# Design review of a minibinder for a DUF4351 protein

The target was the DUF4351 domain-containing protein from unclassified Rhodopirellula.

Target sequence: MQRDEQARLEAAEERGEARGEAIGRVRVLQSLAGVAESTIEDLRMRSSEELAAMEVALKRQLRERN

Starting binder: SREERERRRREAIAFIAKRIARVVAKDNPAYTEEEVRRFERRVDRLARELSPDELAREAERELRRFLGAKPVPNAKAYIEYFRELAEIEREKE

Modelled complex:
């Protein structure tokens, strides 16, 4: 029981760290693109899929900017 | 010209480092405006003195120092992301 709880807590921590990293990446990309930066709270309401899609779109803009 | 393209690469790499520092400082009130501007001046100086390859390495070192000075969540991730974005700019052309 305690081992199962420990594993669950560790998985939750890893998910939280991964989301924080994704939010940070999106905020960096928004700043580089010169667009309005979403707040951390707004980005926390996004799914992981939405954050990934935002990152892809913004990175495409960076690659195509002269 | 080749010189102009190299200058743009240096400016872009420096810009990435400075924007990361600004995003981090916006999210971490322990950073002062003076600390961020000092970091920006150091990166700008490096950009005037170094090739794009050298600048990417030295700006990364400076960013590690800047992020290591405070308890920054995800500091390692920001460094890895700087490397990725700087590589994108070095490979343009």
């Amino acid at each position: 029981m305690q081992r199962d709880e420990q594993a669950r807590l560790e998985a939750a921590e890893e998910r939280g760290e991964a989301r924080g990293e994704a939010i940070g990446r999106v905020r960096v990309l928004q700043s580089l693109a010169g667009v309005a930066e979403s707040t951390i709270e707004d980005l926390r309401m996004r799914s992981s899929e939405e954050l990934a899609a935002m990152e892809v779109a913004l990175k495409r803009q960076l690659r195509e900017r002269n | 010209s080749r010189e102009e393209r190299e200058r743009r690469r240096r400016e872009a790499i420096a810009f990435i480092a400075k924007r990361i520092a600004r995003v981090v400082a916006k999210d971490n009130p322990a950073y002062t405006e003076e600390e961020v501007r000092r970091f920006e001046r150091r990166v700008d100086r490096l950009a005037r003195e170094l090739s794009p390859d050298e600048l990417a390495r030295e700006a990364e070192r400076e960013l590690r120092r800047f992020l290591g000075a405070k308890p920054v969540p995800n500091a390692k991730a920001y460094i890895e992301y700087f490397r990725e974005l700087a590589e994108i700019e070095r490979e343009k052309e």

All structures and binding outcomes here are computational predictions, and none has been measured.

## Trial 1: D27N+I88V

In the starting binder, Asp27 on helix 1 formed a salt bridge with target Arg27, and Ile88 on helix 4 rested against target Arg63. D27N+I88V was predicted to be harmful, so the starting design remained the incumbent. The variant could not be placed reliably on the target. Removing a charge, shortening a packing side chain, or both may have been responsible.

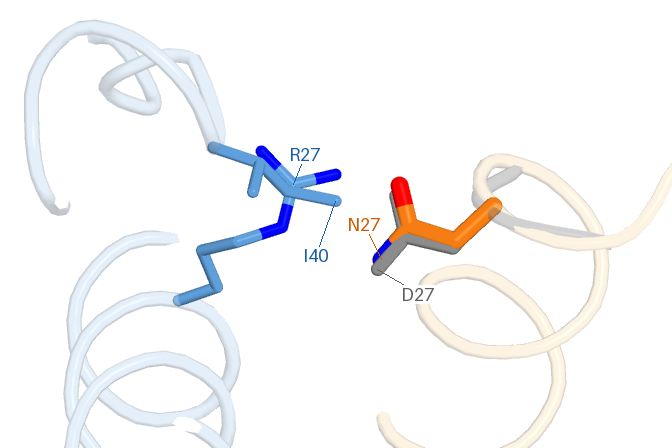
D27N is overlaid on the earlier pose, with the old side chain gray, the new one orange, and target Arg27 and Ile40 blue. Dashes in these pictures mark polar contacts in a single prediction; the text follows the consensus of the predictions, so the two can differ.

## Trial 2: K26R+E89P

Binder Lys26 paired with target Glu37, while binder Glu89 only grazed target Leu62. K26R+E89P gave a predicted loss, with no dependable binding geometry. Arginine preserved the charge, so proline, which disrupts helical hydrogen bonding, was the likelier cause, although neither was tested alone.

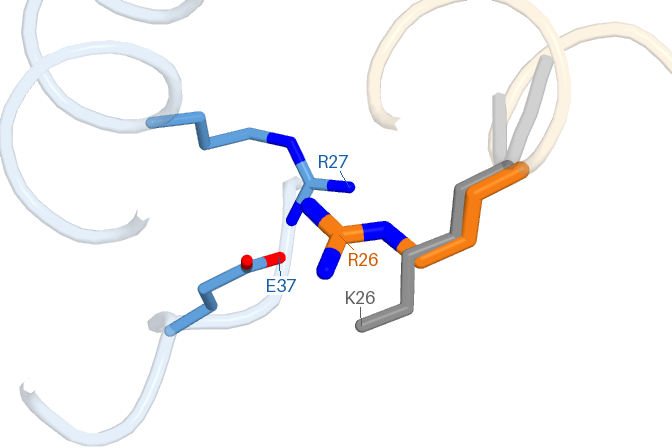
K26R is overlaid on the earlier pose beside target Arg27 and Glu37.

## Trial 3: R19Y+K26Y

Tyrosines replaced binder Arg19, which lay against target Leu32, and binder Lys26, the partner of target Glu37. The variant was expected to be a much weaker binder, and its placement was uncertain. Two bulky rings may have fitted poorly where flexible, positively charged side chains had been.

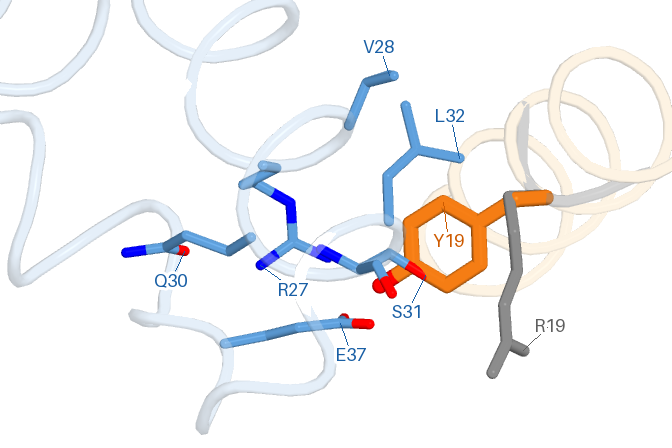
R19Y is overlaid on the earlier pose near target residues including Val28, Ser31 and Leu32.

## Trial 4: E84Y

Glu84, on binder helix 4, made a salt bridge with target Lys59. Changing it alone to tyrosine was predicted to be harmful. No convincing complex emerged, but the result suggested that a neutral ring could not replace a carboxylate opposite this lysine.

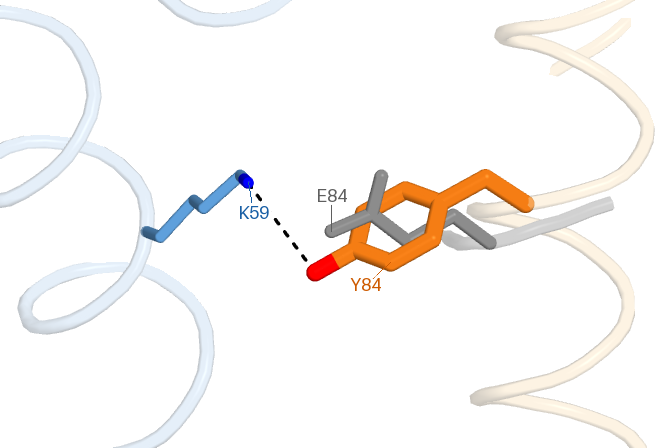
E84Y is shown with target Lys59.

## Trial 5: F15S+R19H

Phe15 and Arg19, a turn apart on binder helix 1, both leaned on target Leu32. F15S+R19H brought a large predicted gain and became the incumbent.

His19 packed against target Ser31 and Leu32 and hydrogen-bonded to both the side chain and backbone of Ser31. Binder Ser15 hardly reached the leucine. The new hydrogen bonds offered a plausible explanation, since a compact imidazole can make polar contacts while still packing, but removing the phenylalanine may also have helped.

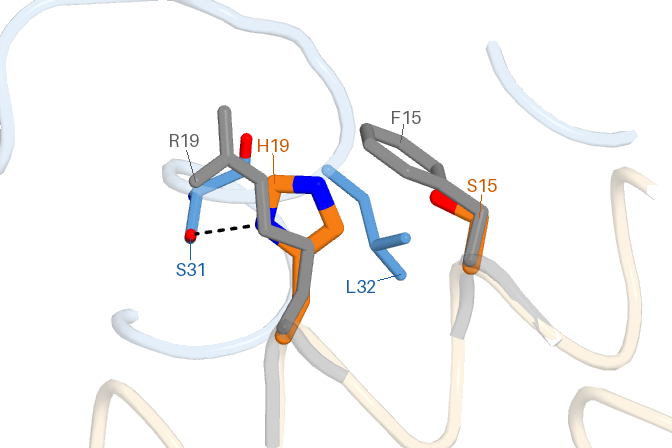
R19H and F15S are shown with target Ser31 and Leu32.

## Trial 6: L85G

In the incumbent, Leu85 on helix 4 sat against target Leu29 and Leu62. Reducing it to glycine was predicted to be very harmful, and the bound arrangement became uncertain. Glycine probably both emptied a hydrophobic space and made the helix less stable.

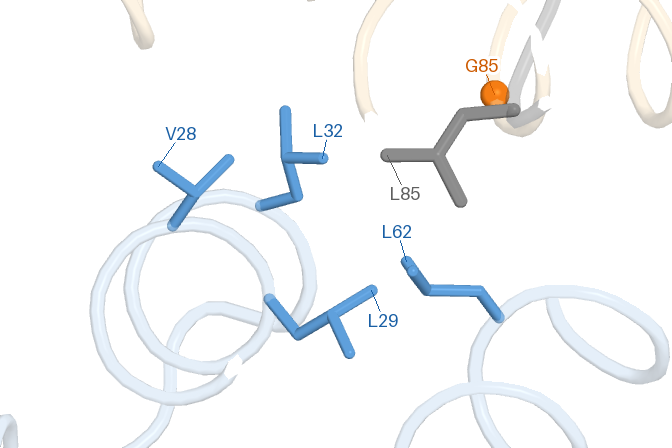
L85G is shown among target Val28, Leu29, Leu32 and Leu62.

## Trial 7: R8F+K92T

Binder Arg8 just brushed target Asn66. Binder Lys92, on helix 4, hydrogen-bonded to the backbone of target Leu62 and Arg65 and lay along Arg63. R8F+K92T produced a large predicted loss.

Phe8 remained marginal, and Thr92 held no lasting contact. The binder also lost Leu85 packing with target Leu29, Ile88 packing with target Arg63 and a Tyr81 hydrogen bond to target Glu55, although its Asp27 reached target Ile40. Threonine was probably too short to secure the target's C-terminal end.

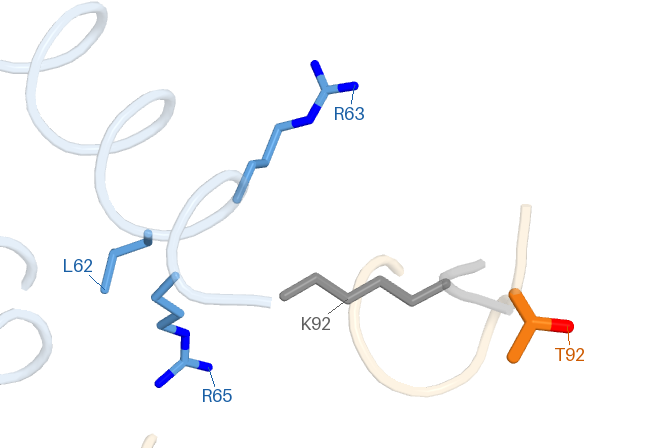
K92T is shown with target Leu62, Arg63 and Arg65.

## Trial 8: L85Y+K92M

These mutations altered binder Leu85, which touched target Leu29 and Leu62, and binder Lys92, which bonded to the target's backbone. A much weaker binder was expected, and no reliable pose was found. Tyrosine may have crowded the leucines, while methionine lacked the amino group needed to donate lysine's hydrogen bonds.

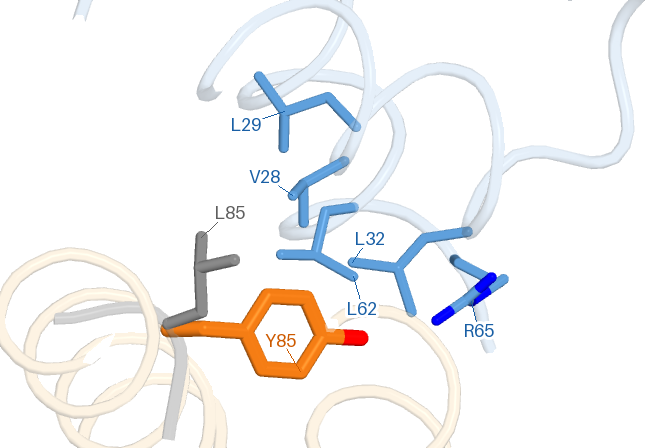
L85Y is overlaid on the earlier pose among target Val28, Leu29, Leu32, Leu62 and Arg65.

## Trial 9: K26Q+K92L

Binder Lys26 paired with target Glu37 but also sat near the like charge of target Arg27. Binder Lys92 held the backbone of target Leu62 and Arg65. K26Q+K92L was predicted to be very harmful.

Gln26 hydrogen-bonded to target Arg27, and binder Tyr81 met target Lys59. However, Leu92 scarcely touched target Arg63, and binder Ile88 lost its packing there. The new contacts apparently could not make up for loosening this end of helix 4.

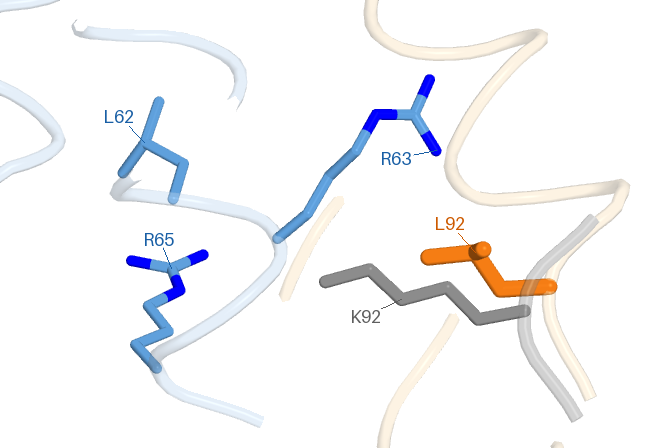
K92L is shown with target Leu62, Arg63 and Arg65.

## Trial 10: R8L+H19Y

Binder Arg8 had only a glancing contact with target Asn66, whereas binder His19 engaged target Ser31 and Leu32. R8L+H19Y led to a large predicted loss and an ill-defined complex. Tyrosine at position 19 had now appeared in two unfavorable pairs, suggesting that its larger ring suited the site poorly.

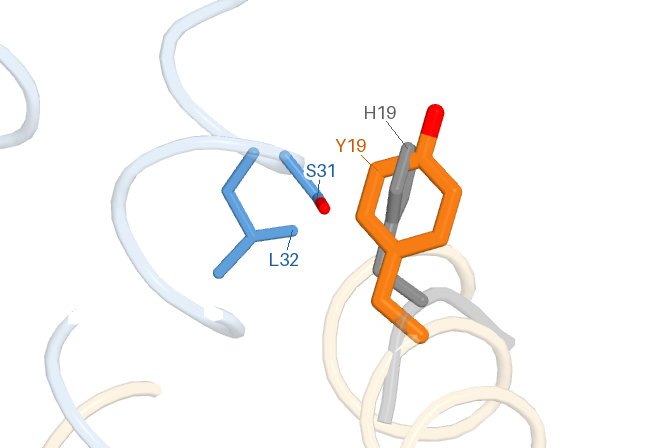
H19Y is shown with target Ser31 and Leu32.

## Trial 11: K26W+Y78F

Binder Lys26 lay near target Arg27 and bridged to Glu37, while Tyr78 on binder helix 4 covered target Gly24 and Val28. K26W+Y78F was predicted to be harmless, but offered no advantage and was not kept.

Phe78 preserved the packing, suggesting that the ring mattered more than the hydroxyl over the surface left open by glycine. Trp26 only skimmed target Arg27. The salt bridge thus seemed dispensable, perhaps because a repulsion disappeared with it.

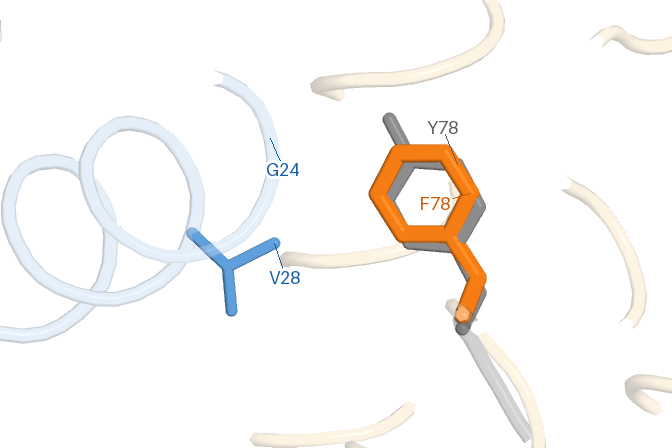
Y78F is shown with target Gly24 and Val28.

## Trial 12: Y81H

Tyr81, on binder helix 4, packed against target Arg25, Val28 and Leu29 and hydrogen-bonded to Glu55. Y81H was predicted to be helpful and was carried forward.

His81 retained the packing without the hydrogen bond, and binder Glu84 no longer sat close to target Glu55. The smaller ring may have let the helix settle with less repulsion between those two acids.

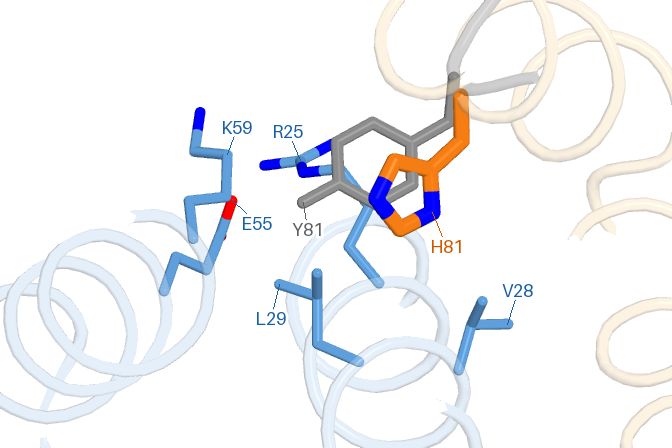
Y81H is shown with target Arg25, Val28, Leu29, Glu55 and Lys59.

## Trial 13: H19V+K92Q

Binder His19 hydrogen-bonded to target Ser31, and binder Lys92 to the backbone of target Leu62 and Arg65. With H19V+K92Q, the design was expected to be a far weaker binder.

Val19 packed against target Val28 and Leu32, while Gln92 made only slight contact with target Arg63. Both sets of hydrogen bonds were gone, and hydrophobic packing apparently did not compensate. Each mutation's share remained unknown.

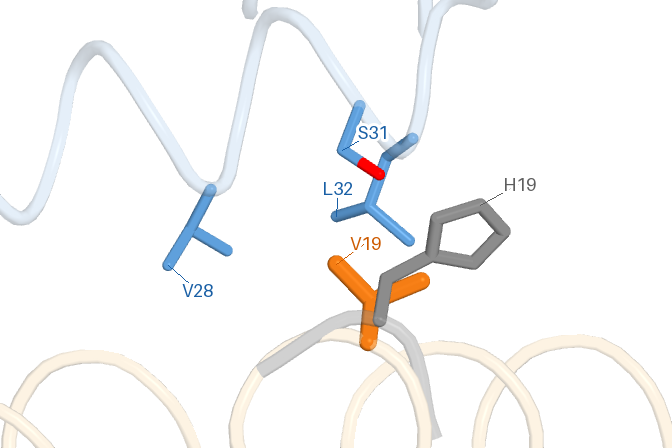
H19V is shown with target Val28, Ser31 and Leu32.

## Trial 14: L85N

Binder Leu85, which contacted target Leu29 in this incumbent, became asparagine. A large predicted loss followed, with no trustworthy placement. Asparagine is close to leucine in size but is polar and less favorable in helices. Together with the glycine and tyrosine variants, this pointed to a need for a medium-sized hydrophobic residue.

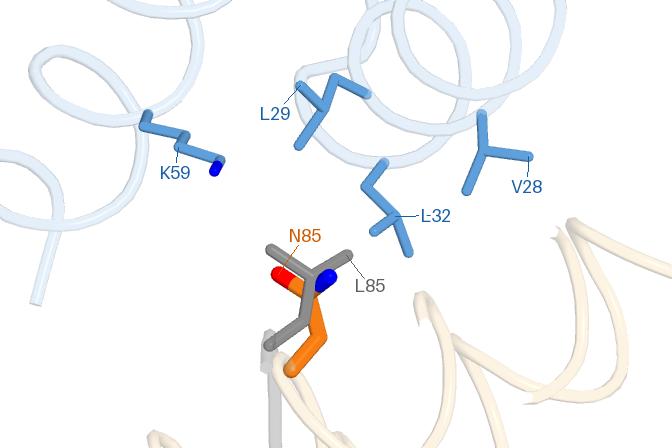
L85N is shown among target Val28, Leu29, Leu32 and Lys59.

## Trial 15: N74S+E84R

Asn74, in a binder loop, rested on target Glu21, and binder Glu84 paired with target Lys59. N74S+E84R was predicted to be very harmful.

Ser74 nearly lost contact, and Arg84 put a positive charge beside the target lysine. Binder His81 gained a hydrogen bond to the backbone of target Arg25. The charge reversal was a likely cause, consistent with E84Y, though reduced loop packing may have contributed.

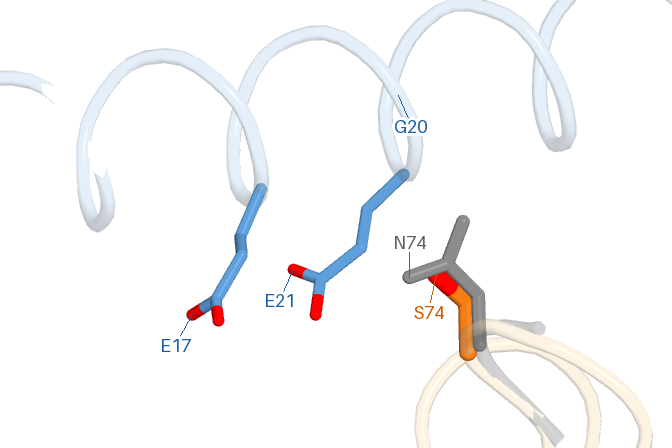
N74S is shown with target Glu17, Gly20 and Glu21.

## Trial 16: H19R+A77V

Binder His19, which engaged target Ser31 and Leu32, reverted to arginine, while binder Ala77, against target Glu21, became valine. The predicted loss was large.

Arg19 still touched target Leu32 and bonded to Ser31, but not to its backbone. Val77 kept the alanine's contact. Binder Lys26 lost its salt bridge, while binder His81 bonded to the backbone of target Arg25. The missing bond to the serine backbone may have mattered, as may valine's branching within a helix.

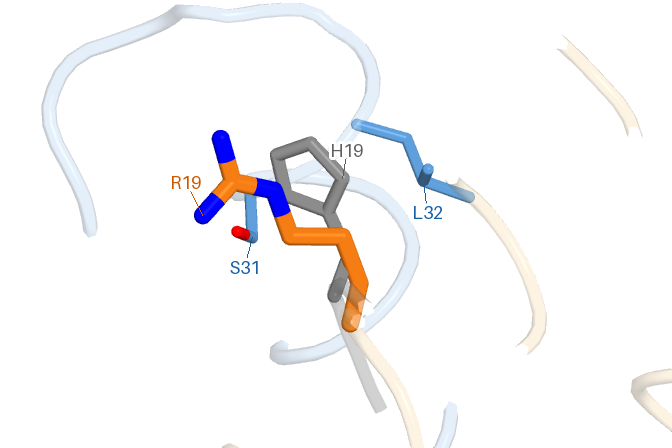
H19R is shown with target Ser31 and Leu32.

## Trial 17: N74F+A86V

Binder Asn74 touched target Glu21, whereas Ala86 on binder helix 4 had no consistent target contact. The N74F+A86V variant was expected to be a stronger binder and became the incumbent.

Phe74 spread across target Glu17, Gly20 and Glu21, while Val86 stayed off the interface. Binder Asp27 gained packing with target Ile40, and binder Ile88 with target Lys59, but binder Leu85 lost its contact with target Leu29. The ring probably helped by covering the glycine and the glutamates' nonpolar stems, although an indirect effect of Val86 could not be excluded.

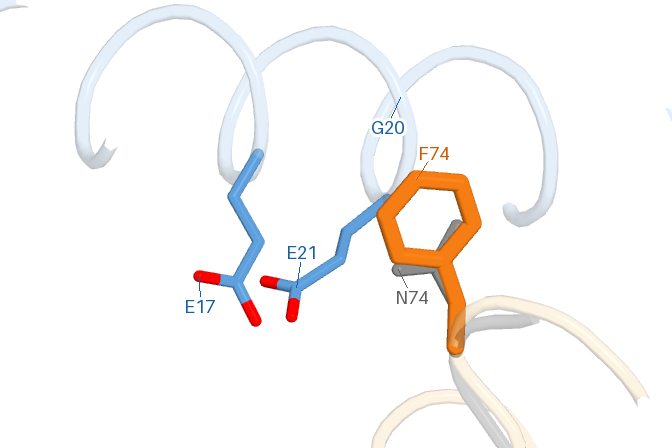
N74F is shown with target Glu17, Gly20 and Glu21.

## Trial 18: R8F

Arg8, early in binder helix 1, barely reached target Asn66. R8F alone was predicted to be harmless, and the incumbent stayed. Phe8 packed against that asparagine, apparently too peripheral a contact to matter. Although the background had changed, this also pointed to K92T as the main cause of the loss in trial 7.

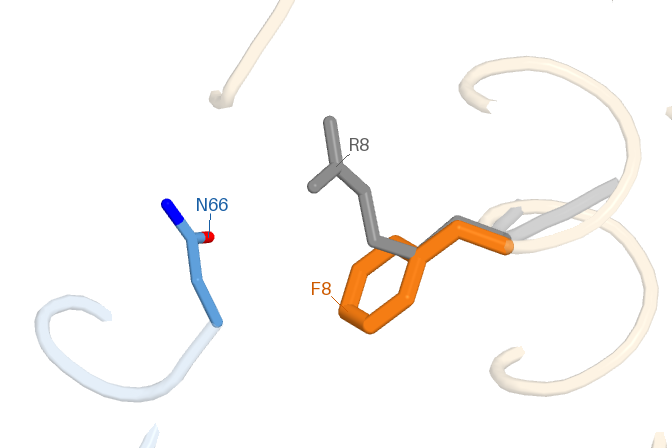
R8F is shown with target Asn66.

## The final design and what the target favors

The best design came from trial 17 and carried F15S+R19H+N74F+Y81H+A86V. It was expected to be a much stronger binder than the starting design, and its interface was predicted with confidence.

Final binder: SREERERRRREAIASIAKHIARVVAKDNPAYTEEEVRRFERRVDRLARELSPDELAREAERELRRFLGAKPVPFAKAYIEHFRELVEIEREKE

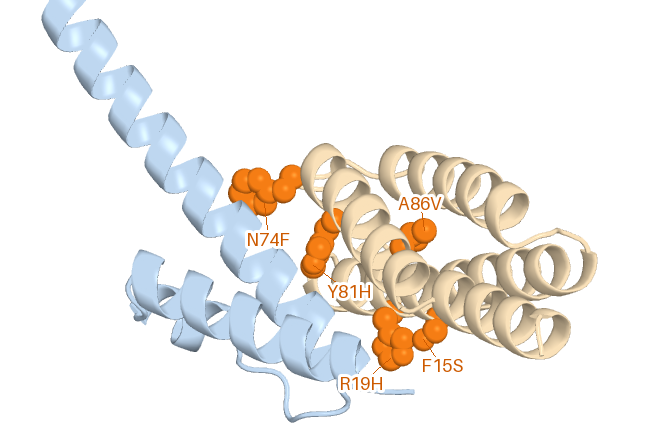
The whole final complex is shown with the target pale blue, the binder pale orange and the side chains that differ from the start as orange spheres.

The predictions favored nonpolar packing around target Val28, Leu29 and Leu32. Binder Ile16, Ile20 and Val23 supplied part of it from helix 1 but were never varied. On helix 4, histidine was preferred to tyrosine at 81, and either tyrosine or phenylalanine served at 78. Aromatic rings seemed to suit the target's helical glycines, with binder Tyr78 over Gly24 and binder Phe74 over Gly20.

Around that core, the predictions favored specific polar partners on the binder: His19 for target Ser31, Glu84 for target Lys59, Asp27 for target Arg27, and Lys92 for the backbone of target Leu62 and Arg65. The evidence for positions 19, 27 and 92 came only from paired mutations, as did that for keeping Ala77 and Ile88. Binder positions 8 and 26 showed some tolerance.

The predictions argued against replacing binder His19 or Lys92, removing or reversing the charge at 84, and probably placing proline in helix 4. They also favored keeping Leu85: although it no longer packed against the target in the final model, every variant with glycine, asparagine or tyrosine there gave a large predicted loss.